Designing a minibinder for a recombinase catalytic domain

How can a small helical protein grip a surface where greasy side chains lie beside acidic ones? A binder must cover the hydrocarbon without stripping water from carboxylates and backbone groups that then find no new partner. This was the problem posed by a resolvase/invertase-type recombinase catalytic domain-containing protein from Zetaproteobacteria. All structures and binding changes described here were predicted by computation, and none was checked by measurement.

Target sequence: MLRPAFTQHLADTLLAGKHVNLISPHGRGRRQTLLDLETLLDDVVVRKIDLKREQNKWQSWLEDTLILSVQVIVIIHNFDVYFRSTIELDLERLSQQNNLTFLCIVEHEITHNVYSVQSIILPL

Starting binder, 80 residues: SRDIRRLRRAHKLVVKLYRRPVDAGRITPRQRRRAERAERRYKRAAVRVLKRVPDPDAFEEVKRKSRIAKGLSEKAERLQ

Predicted starting complex, target first:
């Protein structure tokens, strides 16, 4: 595990139901840290979204998971794209659901968040 | 699959523990605690199926069972 204390803190934050924007400048080992994070999330459902992929049904897919009533952590890659394009994903409403927690991966801090979120910078 | 069998067993217990209080129109604190513990056990079993059983039919079964359990839990929450 590349950053065990940081990764455990991130896992604990997400498991407590707190939404996170992970600010991850290029080249800081983001991929390995996220792989390590998933090993700490074995008792919850993890769903992954990449906003640069050609899937345009993210809203309906996440709404389909709401019926499960189990804790779901949603990792959204390339979240910077959310504000530059017309993406059908109502994060304001979805973030209000008790069983969804968002980890949004960005390269730079987001100043226009539509829900309460903790900004965490991936350490060196 | 062992995970599916556990899911079905846990779901049956949730249904069993909510059926009598819902039919009677009242639930005691002890009955509520038992049903809520069974529901937490069901949710853990559902997570295991969702993470370990890739079959699309398993996902649909979890959705169907979760809808039933949620309906019963909501009915029980409206009781005194």
């Amino acid at each position: 595990m590349l950053r065990p204390a940081f990764t455990q803190h991130l896992a604990d934050t997400l498991l407590a139901g707190k939404h996170v924007n992970l600010i991850s400048p290029h080249g800081r080992g983001r991929r390995q840290t996220l792989l390590d994070l998933e090993t700490l999330l074995d008792d919850v459902v993890v769903r992954k979204i990449d906003l640069k992929r050609e899937q345009n049904k993210w809203q309906s897919w996440l709404e389909d998971t709401l019926i499960l009533s189990v804790q779901v952590i949603v990792i959204i890659h390339n979240f910077d794209v959310y504000f530059r394009s017309t993406i059908e994903l109502d994060l304001e409403r979805l973030s209000q659901q008790n069983n969804l927690t968002f980890l949004c991966i960005v390269e730079h801090e987001i100043t226009h968040n539509v829900y309460s979120v903790q900004s965490i910078i991936l350490p060196l | 699959s062992r995970d599916i069998r556990r899911l079905r067993r846990a779901h049956k217990l949730v249904v069993k523990l909510y059926r009598r209080p819902v039919d009677a129109g009242r639930i005691t604190p002890r009955q509520r605690r038992r049903a809520e513990r069974a529901e937490r056990r069901y949710k853990r079993a559902a997570v295991r199926v969702l993470k370990r059983v890739p079959d699309p039919d398993a996902f649909e079964e979890v959705k169907r069972k979760s809808r039933i359990a949620k309906g019963l839990s909501e009915k029980a929450e409206r009781l005194q």

The target site comprised a loop (L41, D42, D43, V44), a strand (V45 to R47), part of a helix (D64, T65, I67, L68) and the loop after it (S69, V70). The binder's second helix lay along the first loop and the strand and reached target V70, while its third helix faced the target helix. Every substitution below was in the binder and was made on the running best, initially the starting design.

1. F59Y added a hydroxyl to a third-helix ring that packed against target D64 and L68. The variant was predicted to bind more strongly than the running best. Y59 kept the L68 contact and hydrogen-bonded to D64, while binder S66 gained a hydrogen bond to the L68 backbone. Tyrosine probably suited this boundary by offering a ring to the leucine and a donor to the carboxylate. F59Y was carried forward.

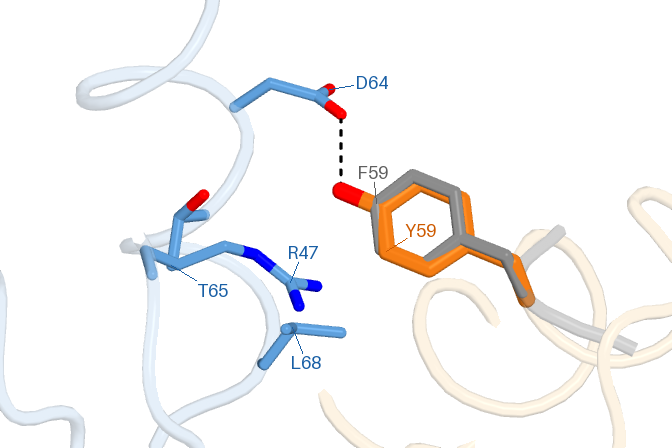
Binder F59Y beside target R47, D64, T65 and L68, with the old side chain gray, the new one orange and target residues blue. Only one of the repeated predictions is pictured each time, with dashes for its possible hydrogen bonds; the description keeps to bonds found in a majority of the models.

2. K51R and R67E came together. K51, on the second helix, had hydrogen-bonded to the backbone of target L41 and V44 and packed on D42; R67, on the third, had rested against target I67. The short version was that binding would likely be worse. R51 retained only the V44 bond, and E67 still touched I67. Poorer loop contacts or added negative charge near an acidic site could have been responsible, and the pair was dropped.

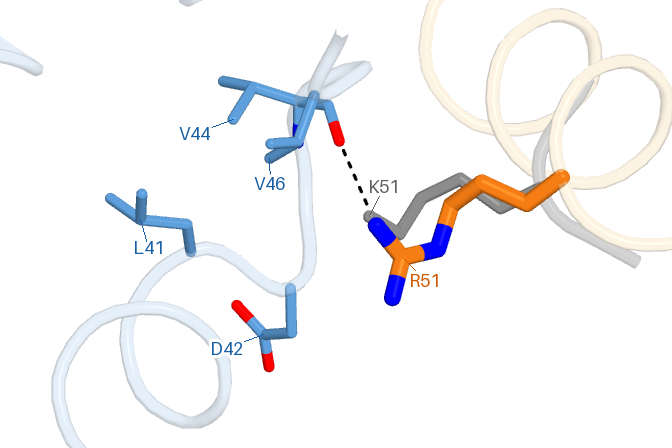
Binder K51R with target L41, D42, V44 and V46.

3. A46L enlarged a second-helix residue that only grazed target V70, and K63F replaced a third-helix lysine that formed a salt bridge with target D64 and packed on I67 and L68. Predicted binding deteriorated sharply, and no reliable complex emerged. Phenylalanine could not supply the salt bridge, and leucine may have crowded the interface, but their effects could not be separated.

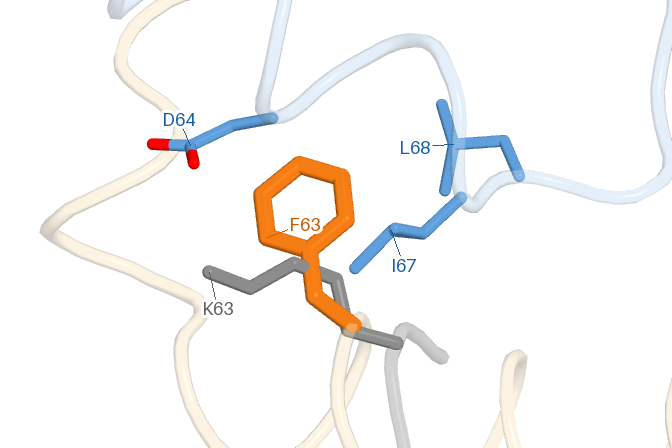
Binder K63F with target D64, I67 and L68.

4. K51R by itself changed the lysine that reached the backbone of target L41 and V44 and lay against D42. Taken alone, it was expected to bind less tightly than the running best. Yet R51 kept those contacts and added a hydrogen bond to the D42 backbone. The contacts did not explain the loss, a reminder that an extra hydrogen bond need not make a better design. K51 stayed.

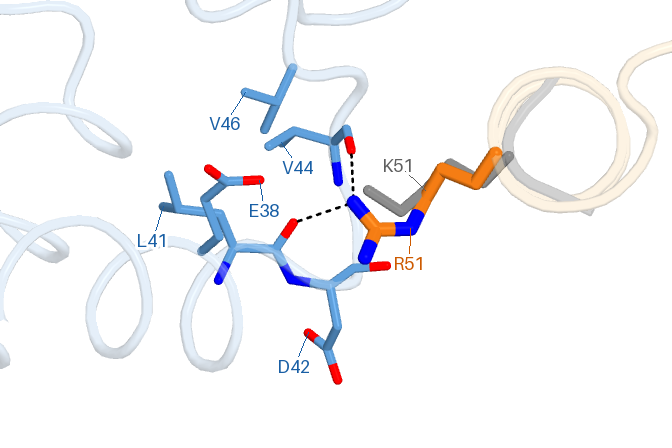
Binder K51R with target E38, L41, D42, V44 and V46.

5. L50A shortened a second-helix leucine that spanned target V45 and L68, and R67V replaced the arginine lying on target I67. The predicted outcome was a large loss, with no dependable placement of the binder. Alanine probably left a hollow between the target's strand and helix, although this variant alone could not clear R67V. Neither was kept.

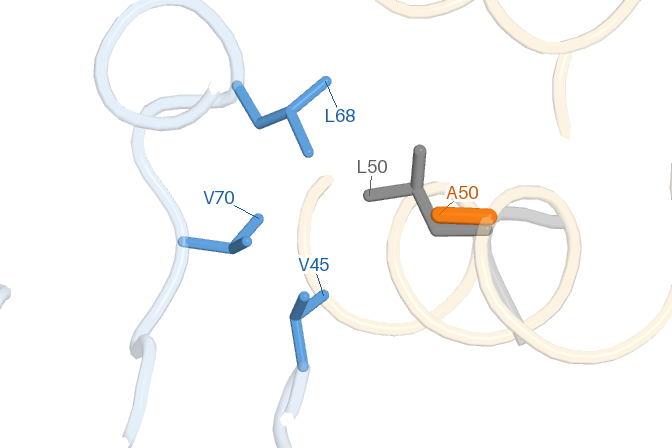
Binder L50A with target V45, L68 and V70.

6. V47E put a carboxylate on the second helix where valine had nestled among target D43, V44, V45 and V70; R67N accompanied it at the contact with target I67. This variant was predicted to bind far more weakly, and its position on the target was uncertain. Burying a negative charge among valines and beside an aspartate was a plausible cause, though V47E was not tested separately.

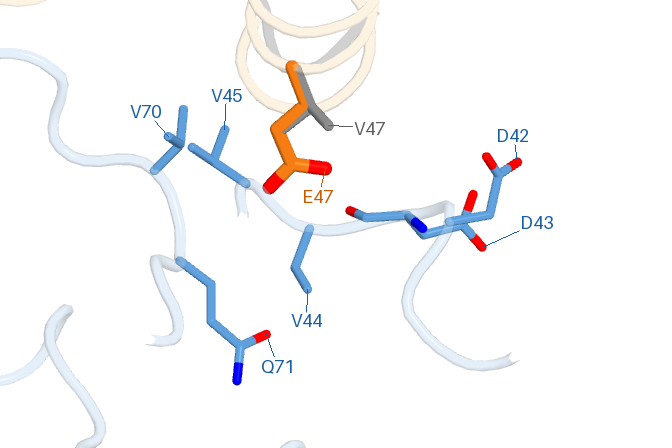
Binder V47E, with the variant laid onto the earlier design's pose, beside target D42, D43, V44, V45, V70 and Q71.

7. D3Y and I4V altered first-helix residues with no persistent target contact, while S66A removed a third-helix hydroxyl from a residue that packed on target L68 and hydrogen-bonded to its backbone. In short, the prediction was better binding. Y3 and V4 remained out of steady contact, and A66 packed on L68 without the hydrogen bond. Alanine favors helices and costs little to bury, which may have helped, but credit belonged to the group. All three were carried forward.

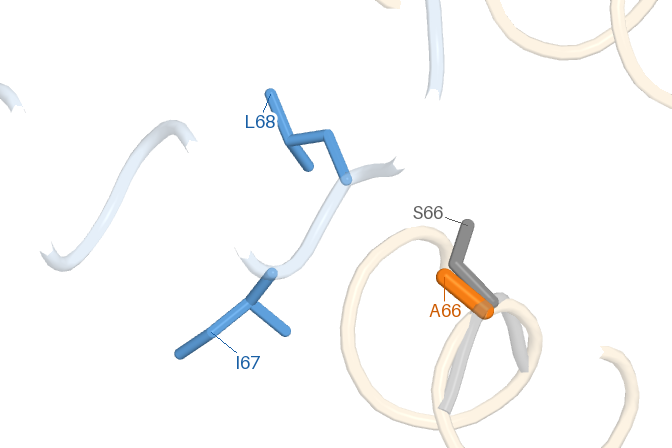
Binder S66A with target I67 and L68.

8. K43E and R52M removed positive charges from the second helix, where K43 had packed on target V70 and R52 had formed a salt bridge with target D42. Relative to the running best, computed binding deteriorated. E43 still touched V70, M52 made no lasting contact, and binder R48 took up a salt bridge and a backbone hydrogen bond with D42. A less positive helix may have suited the acidic loop less well, but neither substitution could be singled out. Both were discarded.

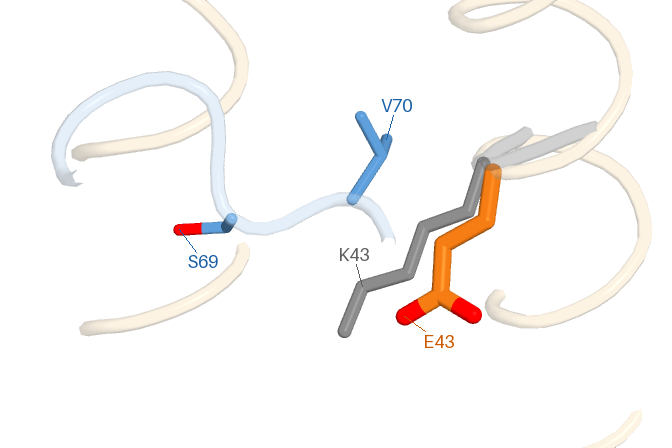
Binder K43E with target S69 and V70.

9. K51Y, K63L and K70Q replaced three lysines. K51 had contacted target D42 and the V44 backbone, K63 had paired with target D64 and packed on I67, and third-helix K70 had just brushed target S69. Together they were expected to bind much less tightly than the running best, and no convincing pose was found. Losing charged partners for both acidic patches at once may have been too costly.

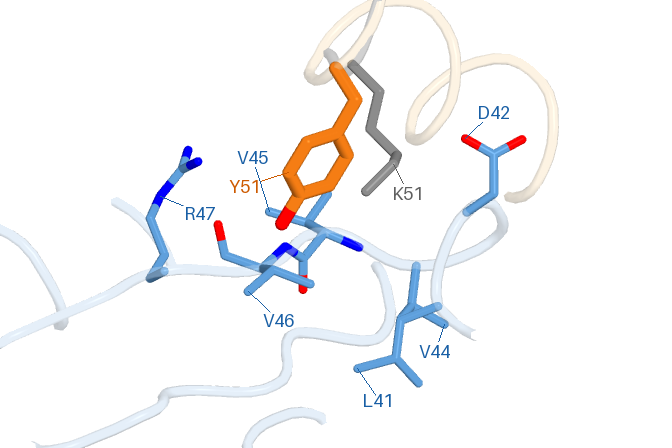
Binder K51Y, with the variant laid onto the earlier design's pose, beside target L41, D42, V44, V45, V46 and R47.

10. K43E, R52K and K63N changed the residues that had touched target V70, paired with target D42, and paired with target D64 while packing on I67, respectively. The modelled outcome was a severe loss, without a trustworthy bound arrangement. Asparagine, though polar, lacked lysine's reach and charge. That may have mattered, but the other substitutions remained suspects too, and the running best stood.

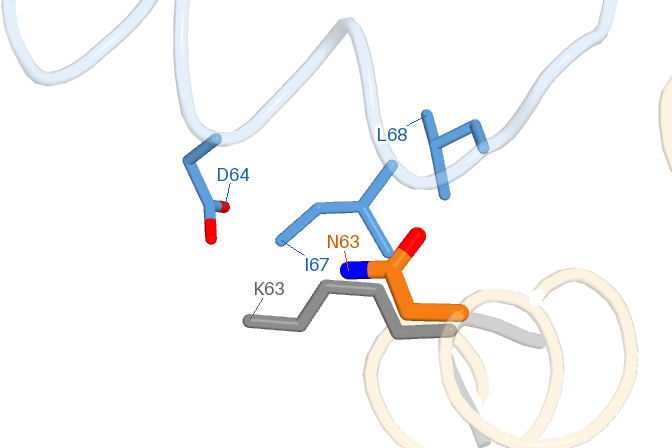
Binder K63N, with the variant laid onto the earlier design's pose, beside target D64, I67 and L68.

11. Y59F restored the original ring in place of the tyrosine that hydrogen-bonded to target D64 and packed on L68. The variant was predicted to show far weaker binding than the running best. F59 only skimmed D64, T65 and L68; binder L50 lost its L68 contact, and binder K43 came to lie against target S69. The hydroxyl therefore seemed to hold the surrounding packing in place as well as bonding to D64. Y59 stayed.

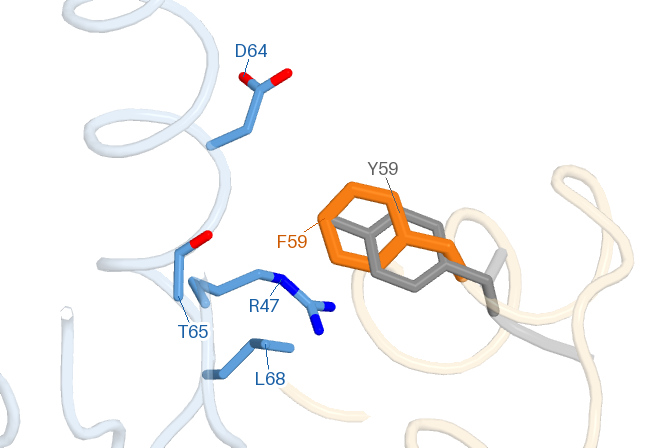
Binder Y59F with target R47, D64, T65 and L68.

12. R52I and R67V exchanged two arginines for branched hydrocarbons. R52 had formed a salt bridge with target D42, and R67 had packed on target I67. The short version was likely better binding. I52 had no regular target contact and V67 hardly reached I67, so the contacts did not account for the gain. Both were carried forward. Tolerance of V67 here also pointed to L50A as the likelier problem in variant 5, albeit in a different background.

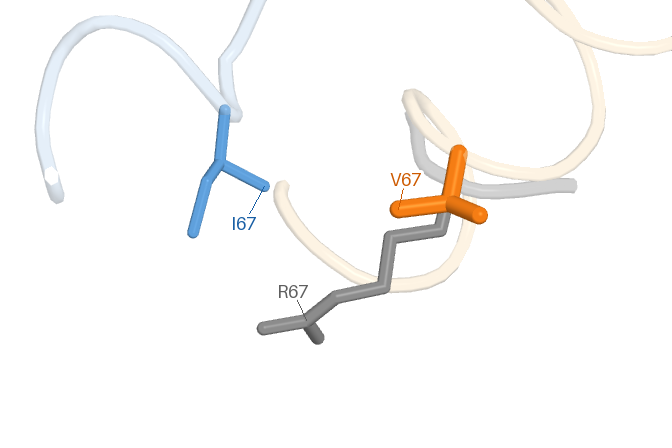
Binder R67V with target I67.

13. L50F enlarged the leucine between target V45 and L68, and K70P replaced the lysine that lightly touched target S69. Predicted binding deteriorated greatly, and the binder could not be placed with confidence. A rigid ring may have fitted poorly in the leucine's space, while proline, lacking a backbone NH, may have disrupted the third helix. Either could have sufficed, and neither was retained.

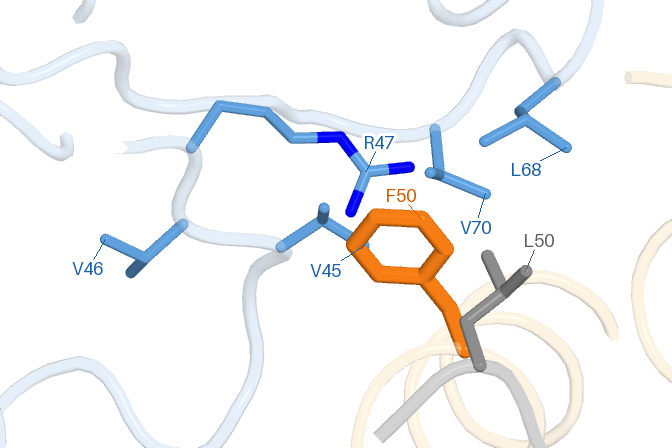
Binder L50F, with the variant laid onto the earlier design's pose, beside target V45, V46, R47, L68 and V70.

14. A66S returned a hydroxyl to the small residue packed against target L68. Taken alone, it was expected to bind less tightly than the running best. S66 regained its hydrogen bond to the L68 backbone, but binder K43 lost one to the backbone of target S69. This isolated a preference for alanine, suggesting that S66A had contributed in variant 7 and that serine's bond did not repay its costs. A66 stayed.

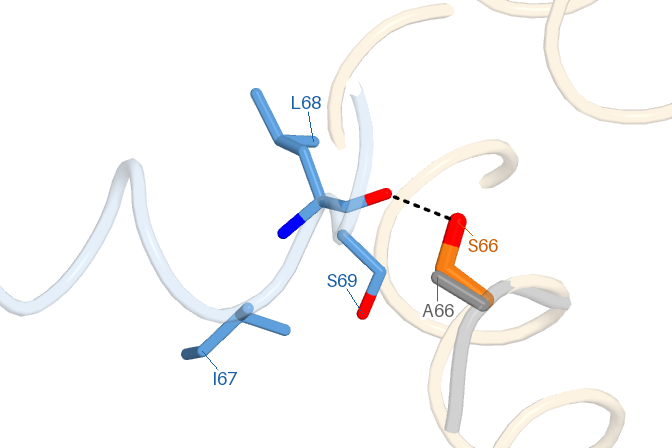
Binder A66S with target I67, L68 and S69.

15. I52R and V67R restored arginines at positions with little or no target contact, while Y59L replaced the tyrosine engaging target D64 and L68. The computed outcome was a large loss. R52 recovered its salt bridge with target D42 and R67 its packing on target I67, but L59 made no stable contact. Given variant 11, losing tyrosine was probably a major cause, although undoing variant 12 could also have contributed.

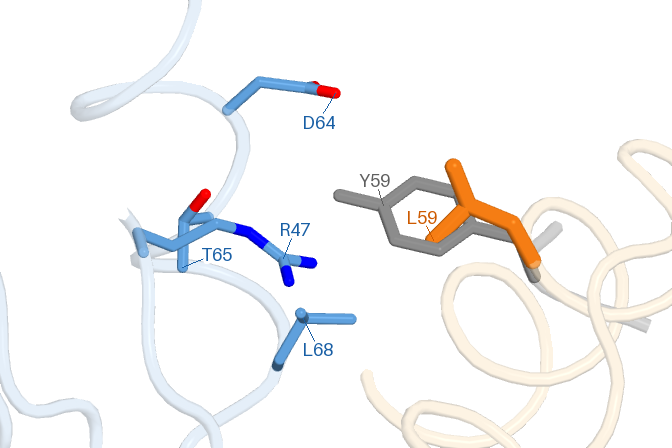
Binder Y59L with target R47, D64, T65 and L68.

16. K63H replaced the lysine that formed a salt bridge with target D64 and packed on I67 and L68. The variant was predicted to bind far more weakly than the running best. H63 hydrogen-bonded to D64 and kept the I67 and L68 contacts, but the salt bridge disappeared. Binder L50 and V62 both lost contact with L68, and binder K43 gained packing on target S69. A shorter, mostly neutral side chain apparently could not stand in for lysine, consistent with the poor results of every other variant that changed K63.

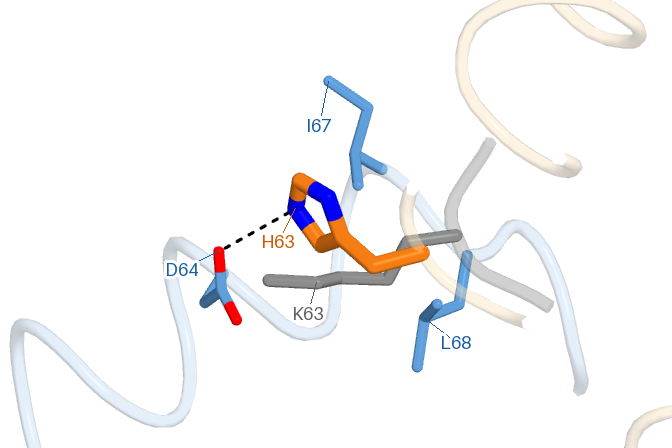
Binder K63H with target D64, I67 and L68.

The best design overall was variant 12, carrying D3Y, I4V, R52I, F59Y, S66A and R67V. It was predicted to bind far better than the starting design, with a confidently modelled interface.

Final sequence: SRYVRRLRRAHKLVVKLYRRPVDAGRITPRQRRRAERAERRYKRAAVRVLKIVPDPDAYEEVKRKAVIAKGLSEKAERLQ

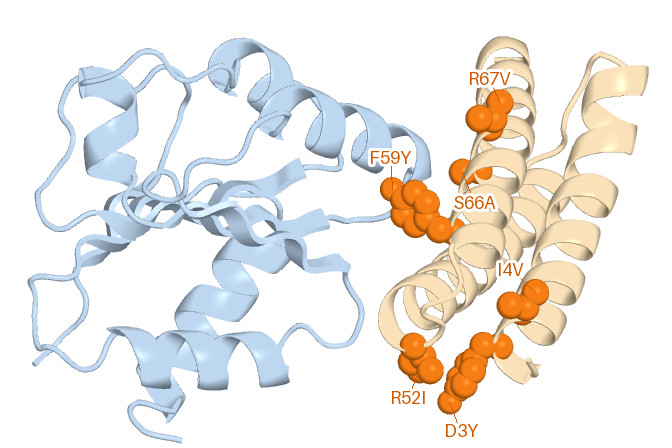
The whole final complex, with the target pale blue, the binder pale orange and side chains that differ from the start as orange spheres.

For this target, the predictions favored a hydrophobic center with specific polar partners at its edges. Binder L50, Y59, V62, K63 and A66 surrounded target L68, while binder V47 and L50 covered target V45. Aliphatic side chains of the original size looked safest at 47 and 50, although those positions were only changed alongside others and V62 was never varied. The clearest preferences were tyrosine at 59 and lysine at 63, both engaging target D64, and alanine over serine at 66.

Binder K51 was favored over arginine against the acidic loop, and binder K43 packed on target V70 and bonded to the S69 backbone. Arginines at binder positions 52 and 67 appeared dispensable. The predictions argued against removing the hydroxyl at 59 or the charge at 63 and, less directly, against acidic residues at 43 or 47, resizing L50, or putting proline in the third helix. An added hydrogen bond or salt bridge was not, by itself, a sign of better predicted binding.